The target was the staphylococcal transcriptional regulator CtsR.

Target sequence: MHNMSDIIEQYIKKLFEEAQDDVVEIQRANIAQRFDCVPSQLNYVIKTRFTNEHGYEIESKRGGGGYIRITKVETKDQGNYIKRLMELIGPAISQQQALYIIDGLLENNLITEREAKMIAAIVDRETLKMDVAARDIIRANILKRLLPVINYY

Starting minibinder sequence: GVSPDFIEFDLESPEVEELIERFSDYLYDVEVEAYDENGELLNTLPEDDEPMTVYEAKIFAELHLEDSRKRYGDDAYVIVKLRRNRRARAR

Backbone model:
């Protein structure tokens, strides 16, 4: 099922495909008109679907008449993307951040959908039944062991 | 009196409509927290640099509630925390 956030996300991803470019610039007014939506809906999509963990960098100009520039970072250099993810993880990672990383790996065709589901289950808070601080540390360690394995293939 | 400087509410609370009307002239830095039915924090959306009205924050949070319920179950709920941004003006 596709909600408005999913629809806007897919539209933006289509813009990357059509431009054959690592940079897309979106006029806020054009999105508002196309989807009949308020600015906070676009902001939500950007904040949750186009993160550094997914492989993007965002530049935005403040105000309703501005733009959002989305750069897909290192899309052709798998090793560099994995290196950036290692830096983002750090010594501890929340489940939400881990899920963004898994989403990014899937989106960039580095893992299959089946692999994404398996990894999500492994790092889930219901699997790692311990206090939050320990859970976040172990989750980070699991991902740091996983990512170099993905990079070799 | 509730101060306009700091507002916190359950997204599905009946007071949200009053807050929107009462504080319509202010802009806020927004943080949204999702919880499970037992009150365990599931996630926090990072603080947004783009300030919002209470109404815009409600819309932002409703999207997060929808995603959180899809991911964590129908009994998930969302708390919205607003800190007044005095450097920005409502439009």
């Amino acid at each position: 099922m596709h909600n408005m956030s999913d629809i806007i996300e897919q539209y933006i991803k289509k813009l990357f495909e059509e431009a054959q470019d690592d940079v897309v610039e979106i006029q806020r007014a054009n999105i508002a008109q196309r989807f009949d939506c308020v600015p906070s809906q676009l902001n939500y999509v950007i904040k949750t679907r186009f993160t550094n963990e997914h492989g993007y960098e965002i530049e935005s100009k403040r105000g309703g008449g501005g733009y959002i520039r989305i750069t897909k970072v290192e899309t052709k250099d798998q090793g560099n993307y994995i290196k950036r993810l290692m830096e983002l993880i750090g010594p501890a990672i929340s489940q939400q951040q881990a899920l963004y990383i898994i989403d990014g790996l899937l989106e960039n065709n580095l893992i299959t959908e089946r692999e994404a589901k398996m990894i999500a289950a492994i790092v889930d808070r219901e699997t790692l039944k311990m206090d939050v601080a320990a859970r976040d540390i172990i989750r980070a360690n699991i991902l740091k062991r996983l990512l170099p394995v993905i990079n070799y293939y | 009196g509730v101060s306009p400087d700091f507002i916190e509410f359950d997204l599905e609370s009946p007071e949200v409509e009053e807050l929107i009307e009462r504080f319509s002239d202010y802009l806020y830095d927004v943080e949204v927290e999702a919880y499970d039915e037992n009150g365990e924090l599931l996630n926090t959306l990072p603080e947004d640099d783009e300030p919002m009205t209470v109404y815009e924050a409600k819309i932002f949070a409703e999207l997060h509630l929808e995603d959180s319920r899809k991911r964590y179950g129908d009994d998930a709920y969302v708390i919205v925390k607003l800190r007044r941004n005095r450097r920005a003006r409502a439009r």

All structures and binding outcomes described here came from computational prediction, and none was measured.

The first candidate carried Arg71Thr in the binder's second helix, where arginine lay against target Leu99. Relative to the starting design, the initial reference, it was predicted to be severely damaging. No reliable binding pose emerged, perhaps because a short, polar side chain made a poor partner for leucine.

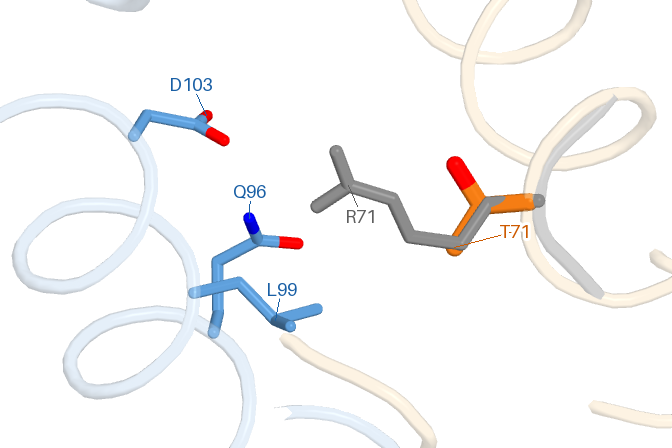
Arg71Thr overlaid on the reference pose, with the old side chain gray, the new one orange, and target Gln96, Leu99 and Asp103 blue. Here and below, any dashes link polar atoms that lie close in one sampled model; only those that persist from model to model count as bonds in the text.

Ile59Leu+Glu66Leu altered the same helix, where isoleucine touched target Val38 and Gln41 and glutamate hydrogen-bonded to target Asn3. The pair was predicted to be highly damaging, and the binder could not be placed with confidence. Either altered branching or the missing polar group might have been responsible.

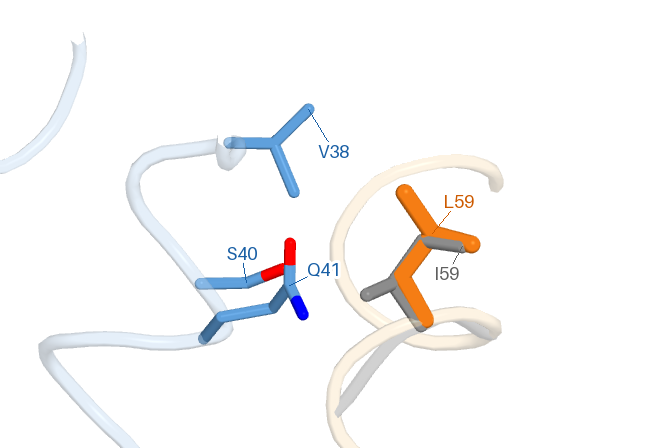
Ile59Leu overlaid on the reference pose, beside target Val38, Ser40 and Gln41.

Val2Phe+Arg71Thr changed a loop valine with no stable target contact and the arginine beside target Leu99. This too was predicted to be severely damaging. The pose was uncertain, so phenylalanine evidently did not compensate for threonine.

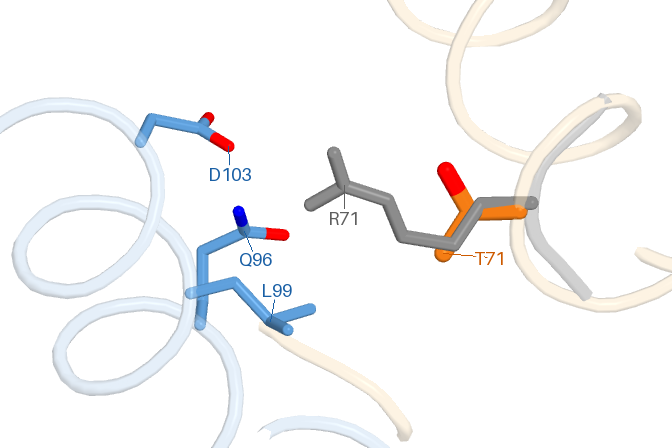
Arg71Thr overlaid on the reference pose, near target Gln96, Leu99 and Asp103.

Glu40Asp+Asn43Tyr replaced a loop glutamate salt-bridged to target Arg125 and Arg135, and a third-strand asparagine hydrogen-bonded to target Gln96. The predicted effect was strongly damaging. Without a dependable pose, the shorter acid and the bulkier ring both remained possible causes.

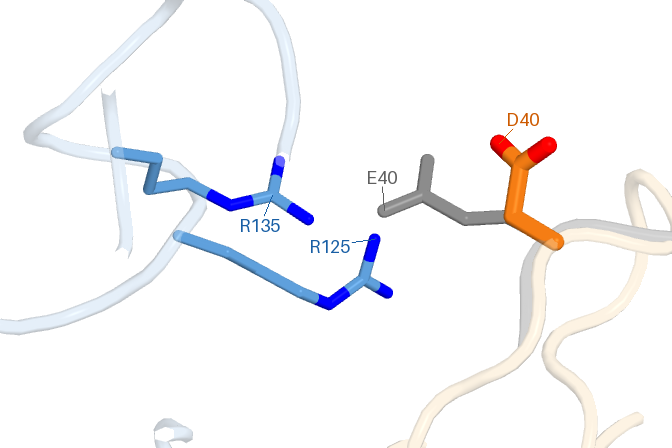
Glu40Asp overlaid on the reference pose, with target Arg125 and Arg135.

Met52Tyr substituted a loop methionine that only grazed target Ser40. It was predicted to be highly advantageous, and this candidate became the reference. Tyrosine rested against target Ser40 and hydrogen-bonded to target Asn43, while binder Asp49 and Glu50 gained contacts with target Arg62. The rigid ring probably filled this site better and steadied the surrounding loop.

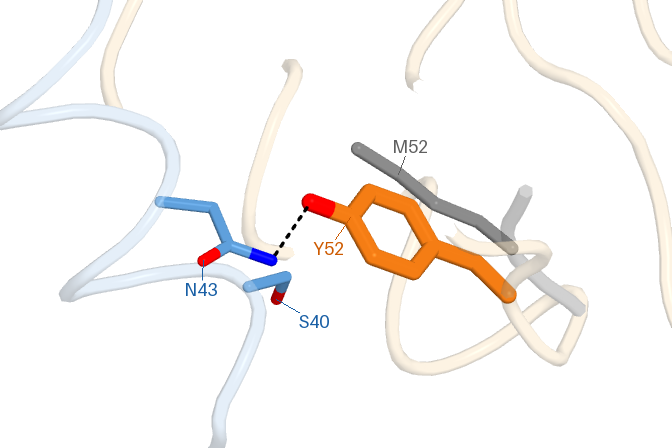
Met52Tyr with target Ser40 and Asn43.

In the second helix, Phe60Tyr+Asp67Gln changed a phenylalanine touching target Ser40, Tyr44 and Lys47, and an aspartate that hydrogen-bonded to target Tyr44 and paired with target Arg49. The combination was predicted to be severely damaging. Tyrosine lost the lysine contact, glutamine scarcely engaged either partner, and the binder's Asp49 lost its bridge to target Arg62. Removing the charge or crowding the site with a hydroxyl could each have contributed.

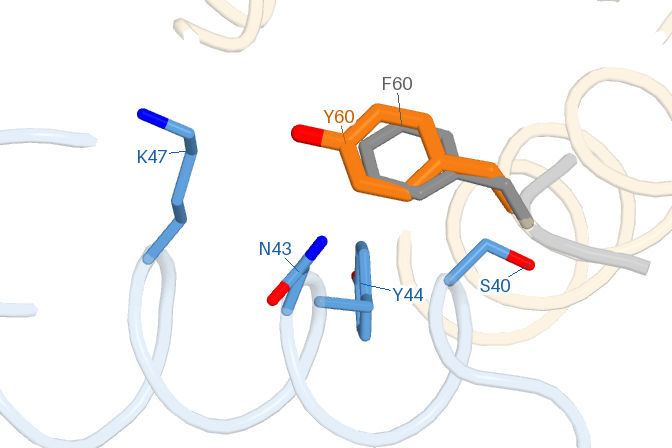
Phe60Tyr among target Ser40, Asn43, Tyr44 and Lys47.

Leu45Val+Glu50His affected a strand leucine against target Tyr44 and a loop glutamate that bonded to target Asn43 and Arg62. Modelling indicated a strongly damaging effect and gave no trustworthy pose. Reduced hydrophobic reach and loss of the negative charge were plausible explanations.

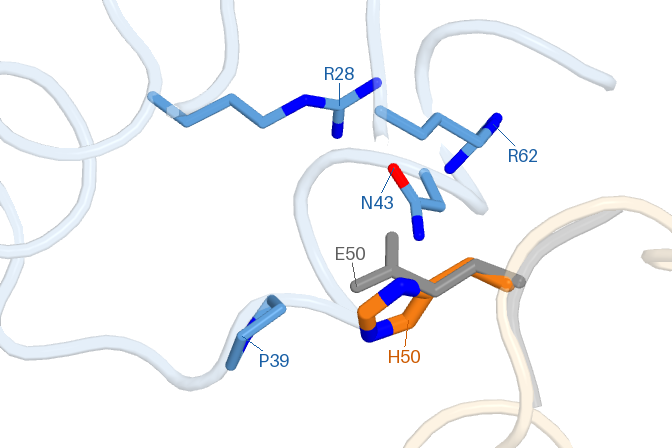
Glu50His overlaid on the reference pose, near target Arg28, Pro39, Asn43 and Arg62.

Asp48Thr+Arg71Thr replaced a loop aspartate contacting target Lys47 and Arg62, and the helical arginine, which in this reference touched target Leu99 and paired with target Asp103. The candidate was predicted to be severely damaging, with no well-defined pose. Since Arg71Thr had done as much alone, the effect of Asp48Thr remained unknown.

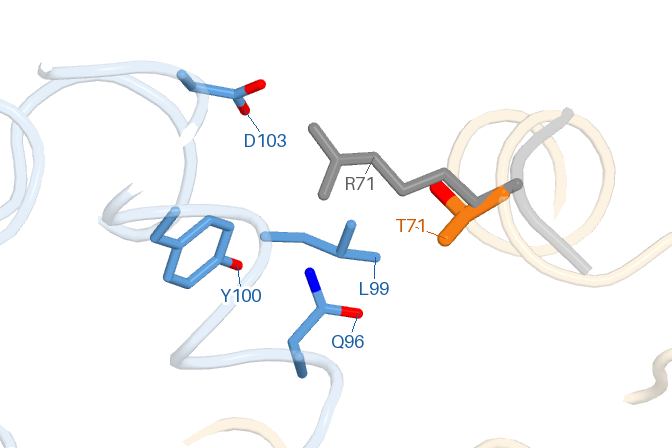
Arg71Thr overlaid on the reference pose, with target Gln96, Leu99, Tyr100 and Asp103.

Glu40Asp+Glu56Gln altered the loop glutamate bridging to target Arg135 and a helical glutamate joined to target Ser40 by a backbone hydrogen bond. A highly damaging outcome was predicted. Aspartate merely brushed target Arg125, whereas glutamine kept the hydrogen bond. The lost bridge offered one explanation, although neutralizing binder position 56 may also have mattered.

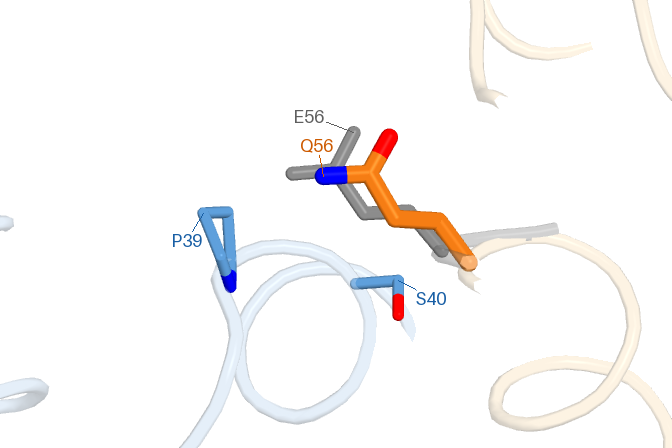
Glu56Gln beside target Pro39 and Ser40.

Pro46Thr+His64Phe replaced a strand proline lacking a steady contact and a helical histidine hydrogen-bonded to target Tyr44. The pair was predicted to be advantageous, and both substitutions entered the reference. Phenylalanine lay against target Tyr44, threonine lightly touched target Lys47, and binder Glu47 and Asp49 gained contacts with that lysine. Better aromatic packing or a strand freed from proline's constraint could have explained the gain.

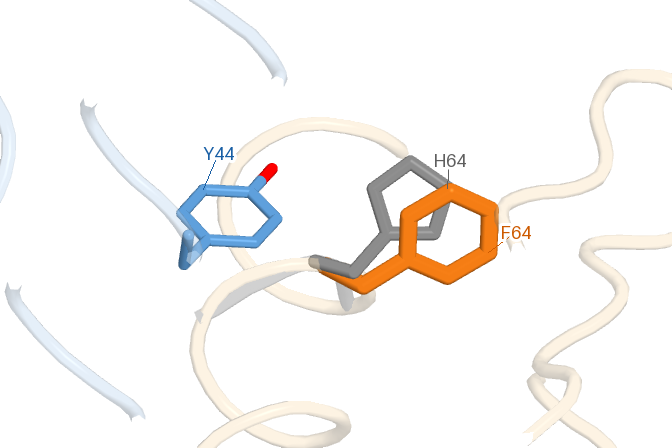
His64Phe with target Tyr44.

Asp36Tyr+Glu40Asp changed two loop acids, both salt-bridged to target Arg125 and the second also to target Arg135. Together they were predicted to be damaging. Neither new residue held a stable contact, suggesting that these arginines needed negative charges with sufficient reach.

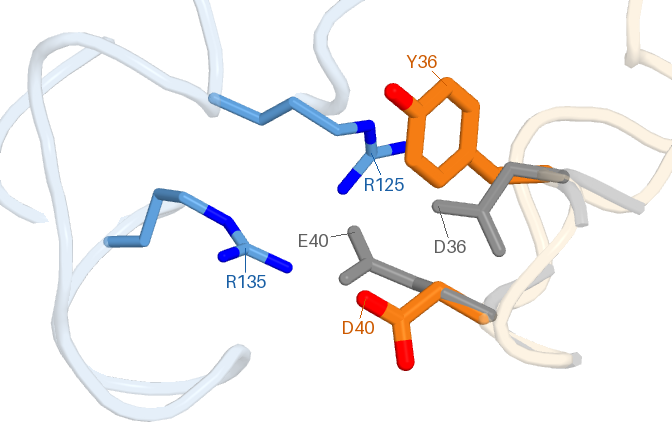
Asp36Tyr+Glu40Asp near target Arg125 and Arg135.

Asp49Arg reversed the charge of a loop residue paired with target Lys47. This single substitution was predicted to be severely damaging. The salt bridge gave way to a backbone hydrogen bond with target Arg62, which probably could not offset placing a positive charge near two basic residues.

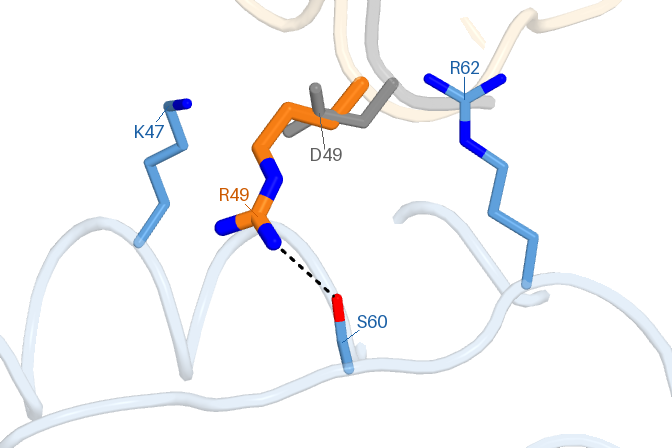
Asp49Arg with target Lys47, Ser60 and Arg62.

Tyr52His exchanged the loop ring that touched target Ser40 and hydrogen-bonded to target Asn43. The prediction was strongly damaging, although histidine kept both interactions, so the local contacts did not explain it. Binder Leu45 and Phe60 lost contact with target Lys47, hinting that a smaller, more polar ring seated the binder less well.

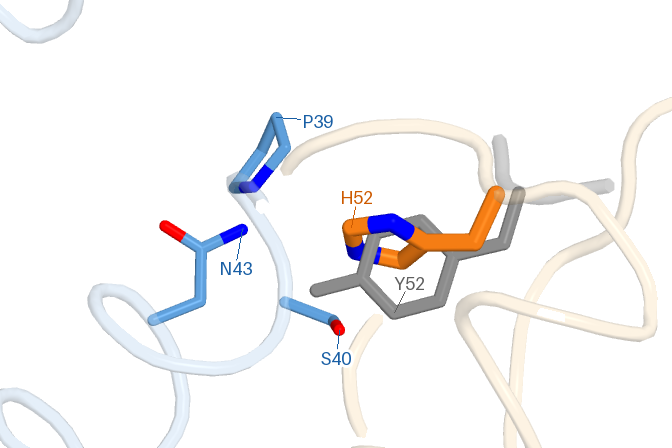
Tyr52His beside target Pro39, Ser40 and Asn43.

On the third strand, Leu42Ile+Glu47Met changed a leucine against target Arg125 and a glutamate salt-bridged to target Lys47. The pair was predicted to be damaging. Isoleucine retained its contact and methionine touched target Asn43 and Lys47, but the lysine lost its bridges to binder positions 47 and 49. Nonpolar contact apparently made a poor replacement for charge pairing, though neither substitution was examined alone.

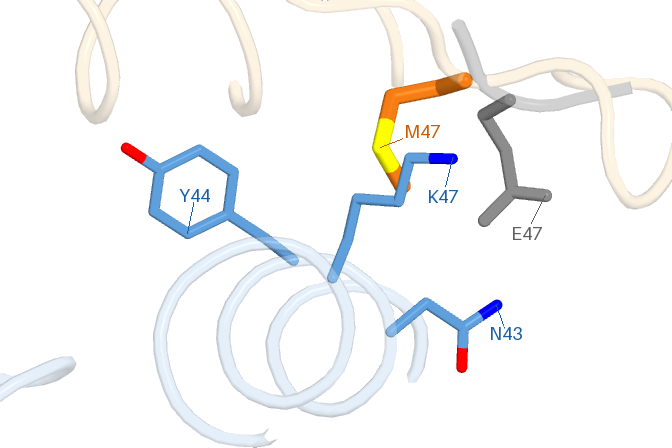
Glu47Met with target Asn43, Tyr44 and Lys47.

Glu66Trp+Arg71Val replaced the helical glutamate hydrogen-bonded to target Asn3 and the arginine contacting target Leu99 and Asp103. Predicted to be advantageous, both were carried into the reference. Tryptophan rested on target Asn3 and valine on target Leu99, while backbone hydrogen bonds newly linked binder Leu63 and Arg91 to target Tyr44 and Gly65, respectively. These contacts seemingly outweighed the lost salt bridges to target Asp103 and Asp6. Valine resembles threonine in shape but is nonpolar, which may have suited the leucine, although its contribution was inseparable from tryptophan's.

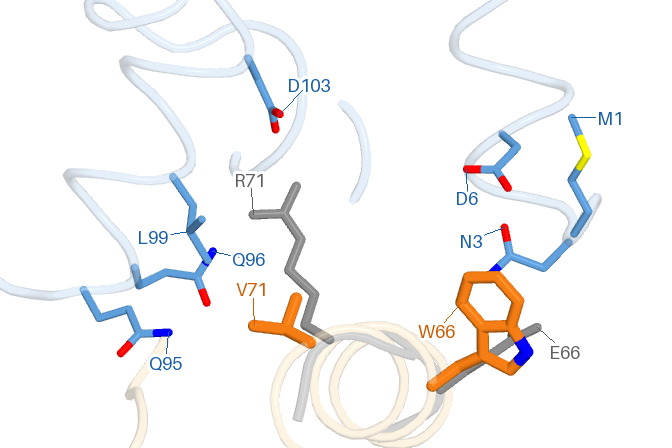
Glu66Trp+Arg71Val with target residues including Asn3, Asp6, Leu99 and Asp103.

Also in the second helix, Tyr55Phe+Leu63Ser altered a tyrosine grazing target Val38 and a leucine against target Gln41 and Tyr44. The substitutions were predicted to be tolerated, with little net change, and the reference was retained. Phenylalanine settled against target Val38, while serine kept contact with target Tyr44 and hydrogen-bonded to target Ser5, possibly balancing the loss of leucine's bulk.

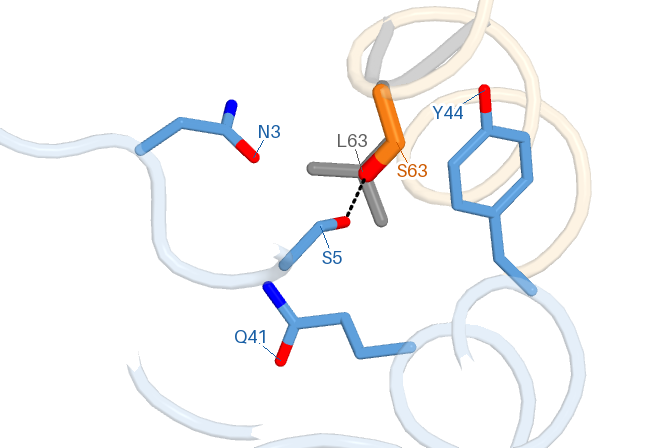
Leu63Ser among target Asn3, Ser5, Gln41 and Tyr44.

Tyr52Phe removed the hydroxyl from the loop residue contacting target Ser40 and Asn43. It was predicted to be tolerated and essentially neutral, leaving the reference in place. Phenylalanine lay against target Pro39, Ser40 and Asn43 without the hydrogen bond. Together with the methionine and histidine variants, this suggested that the six-membered ring mattered more than the bond.

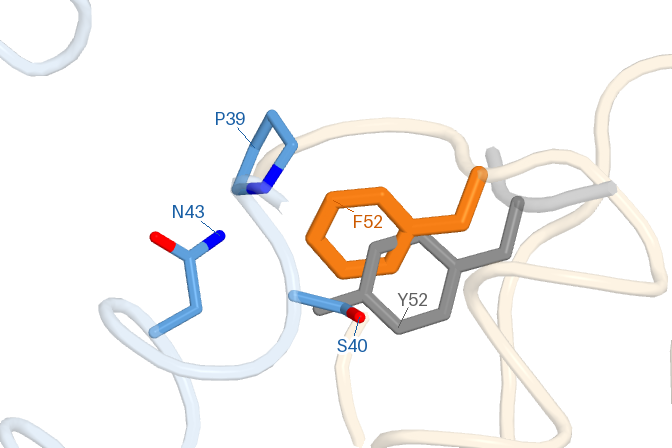
Tyr52Phe beside target Pro39, Ser40 and Asn43.

The best design overall carried Pro46Thr+Met52Tyr+His64Phe+Glu66Trp+Arg71Val. Its interface was modelled with confidence, and the combined substitutions were predicted to be highly advantageous relative to the start.

Final sequence: GVSPDFIEFDLESPEVEELIERFSDYLYDVEVEAYDENGELLNTLTEDDEPYTVYEAKIFAELFLWDSRKVYGDDAYVIVKLRRNRRARAR

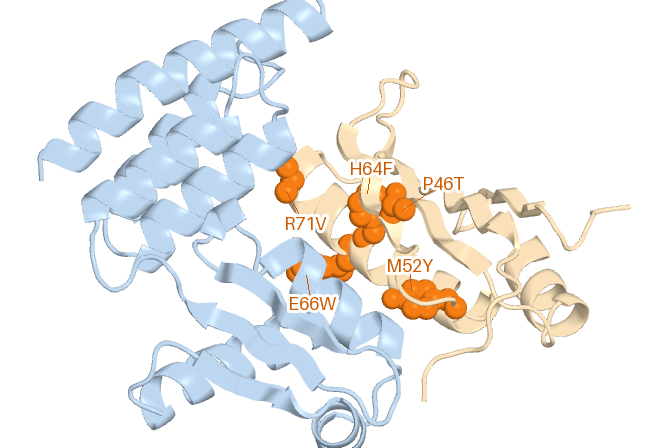
The final complex, with the target pale blue, the binder pale orange and side chains differing from the start as orange spheres.

Overall, the predictions favored a hydrophobic and aromatic surface against the target's Val38 to Tyr44 segment. On the binder this meant tyrosine or phenylalanine at position 52, supported by Leu45, Ile59, Phe60 and Phe64, with Asp67 bonding to target Tyr44 and Arg49. Binder positions 55 and 63 accepted a joint change, and Trp66 and Val71 were favored together against target Asn3 and Leu99.

Around this core, the predictions favored acids at binder positions 47 and 49, facing target Lys47 and Arg62, and at 36 and 40, facing target Arg125 and Arg135. They argued most directly against arginine at binder position 49, histidine at 52 and threonine at 71. Shortening binder Glu40 or removing the interface acids was also disfavored, although that evidence came largely from paired substitutions.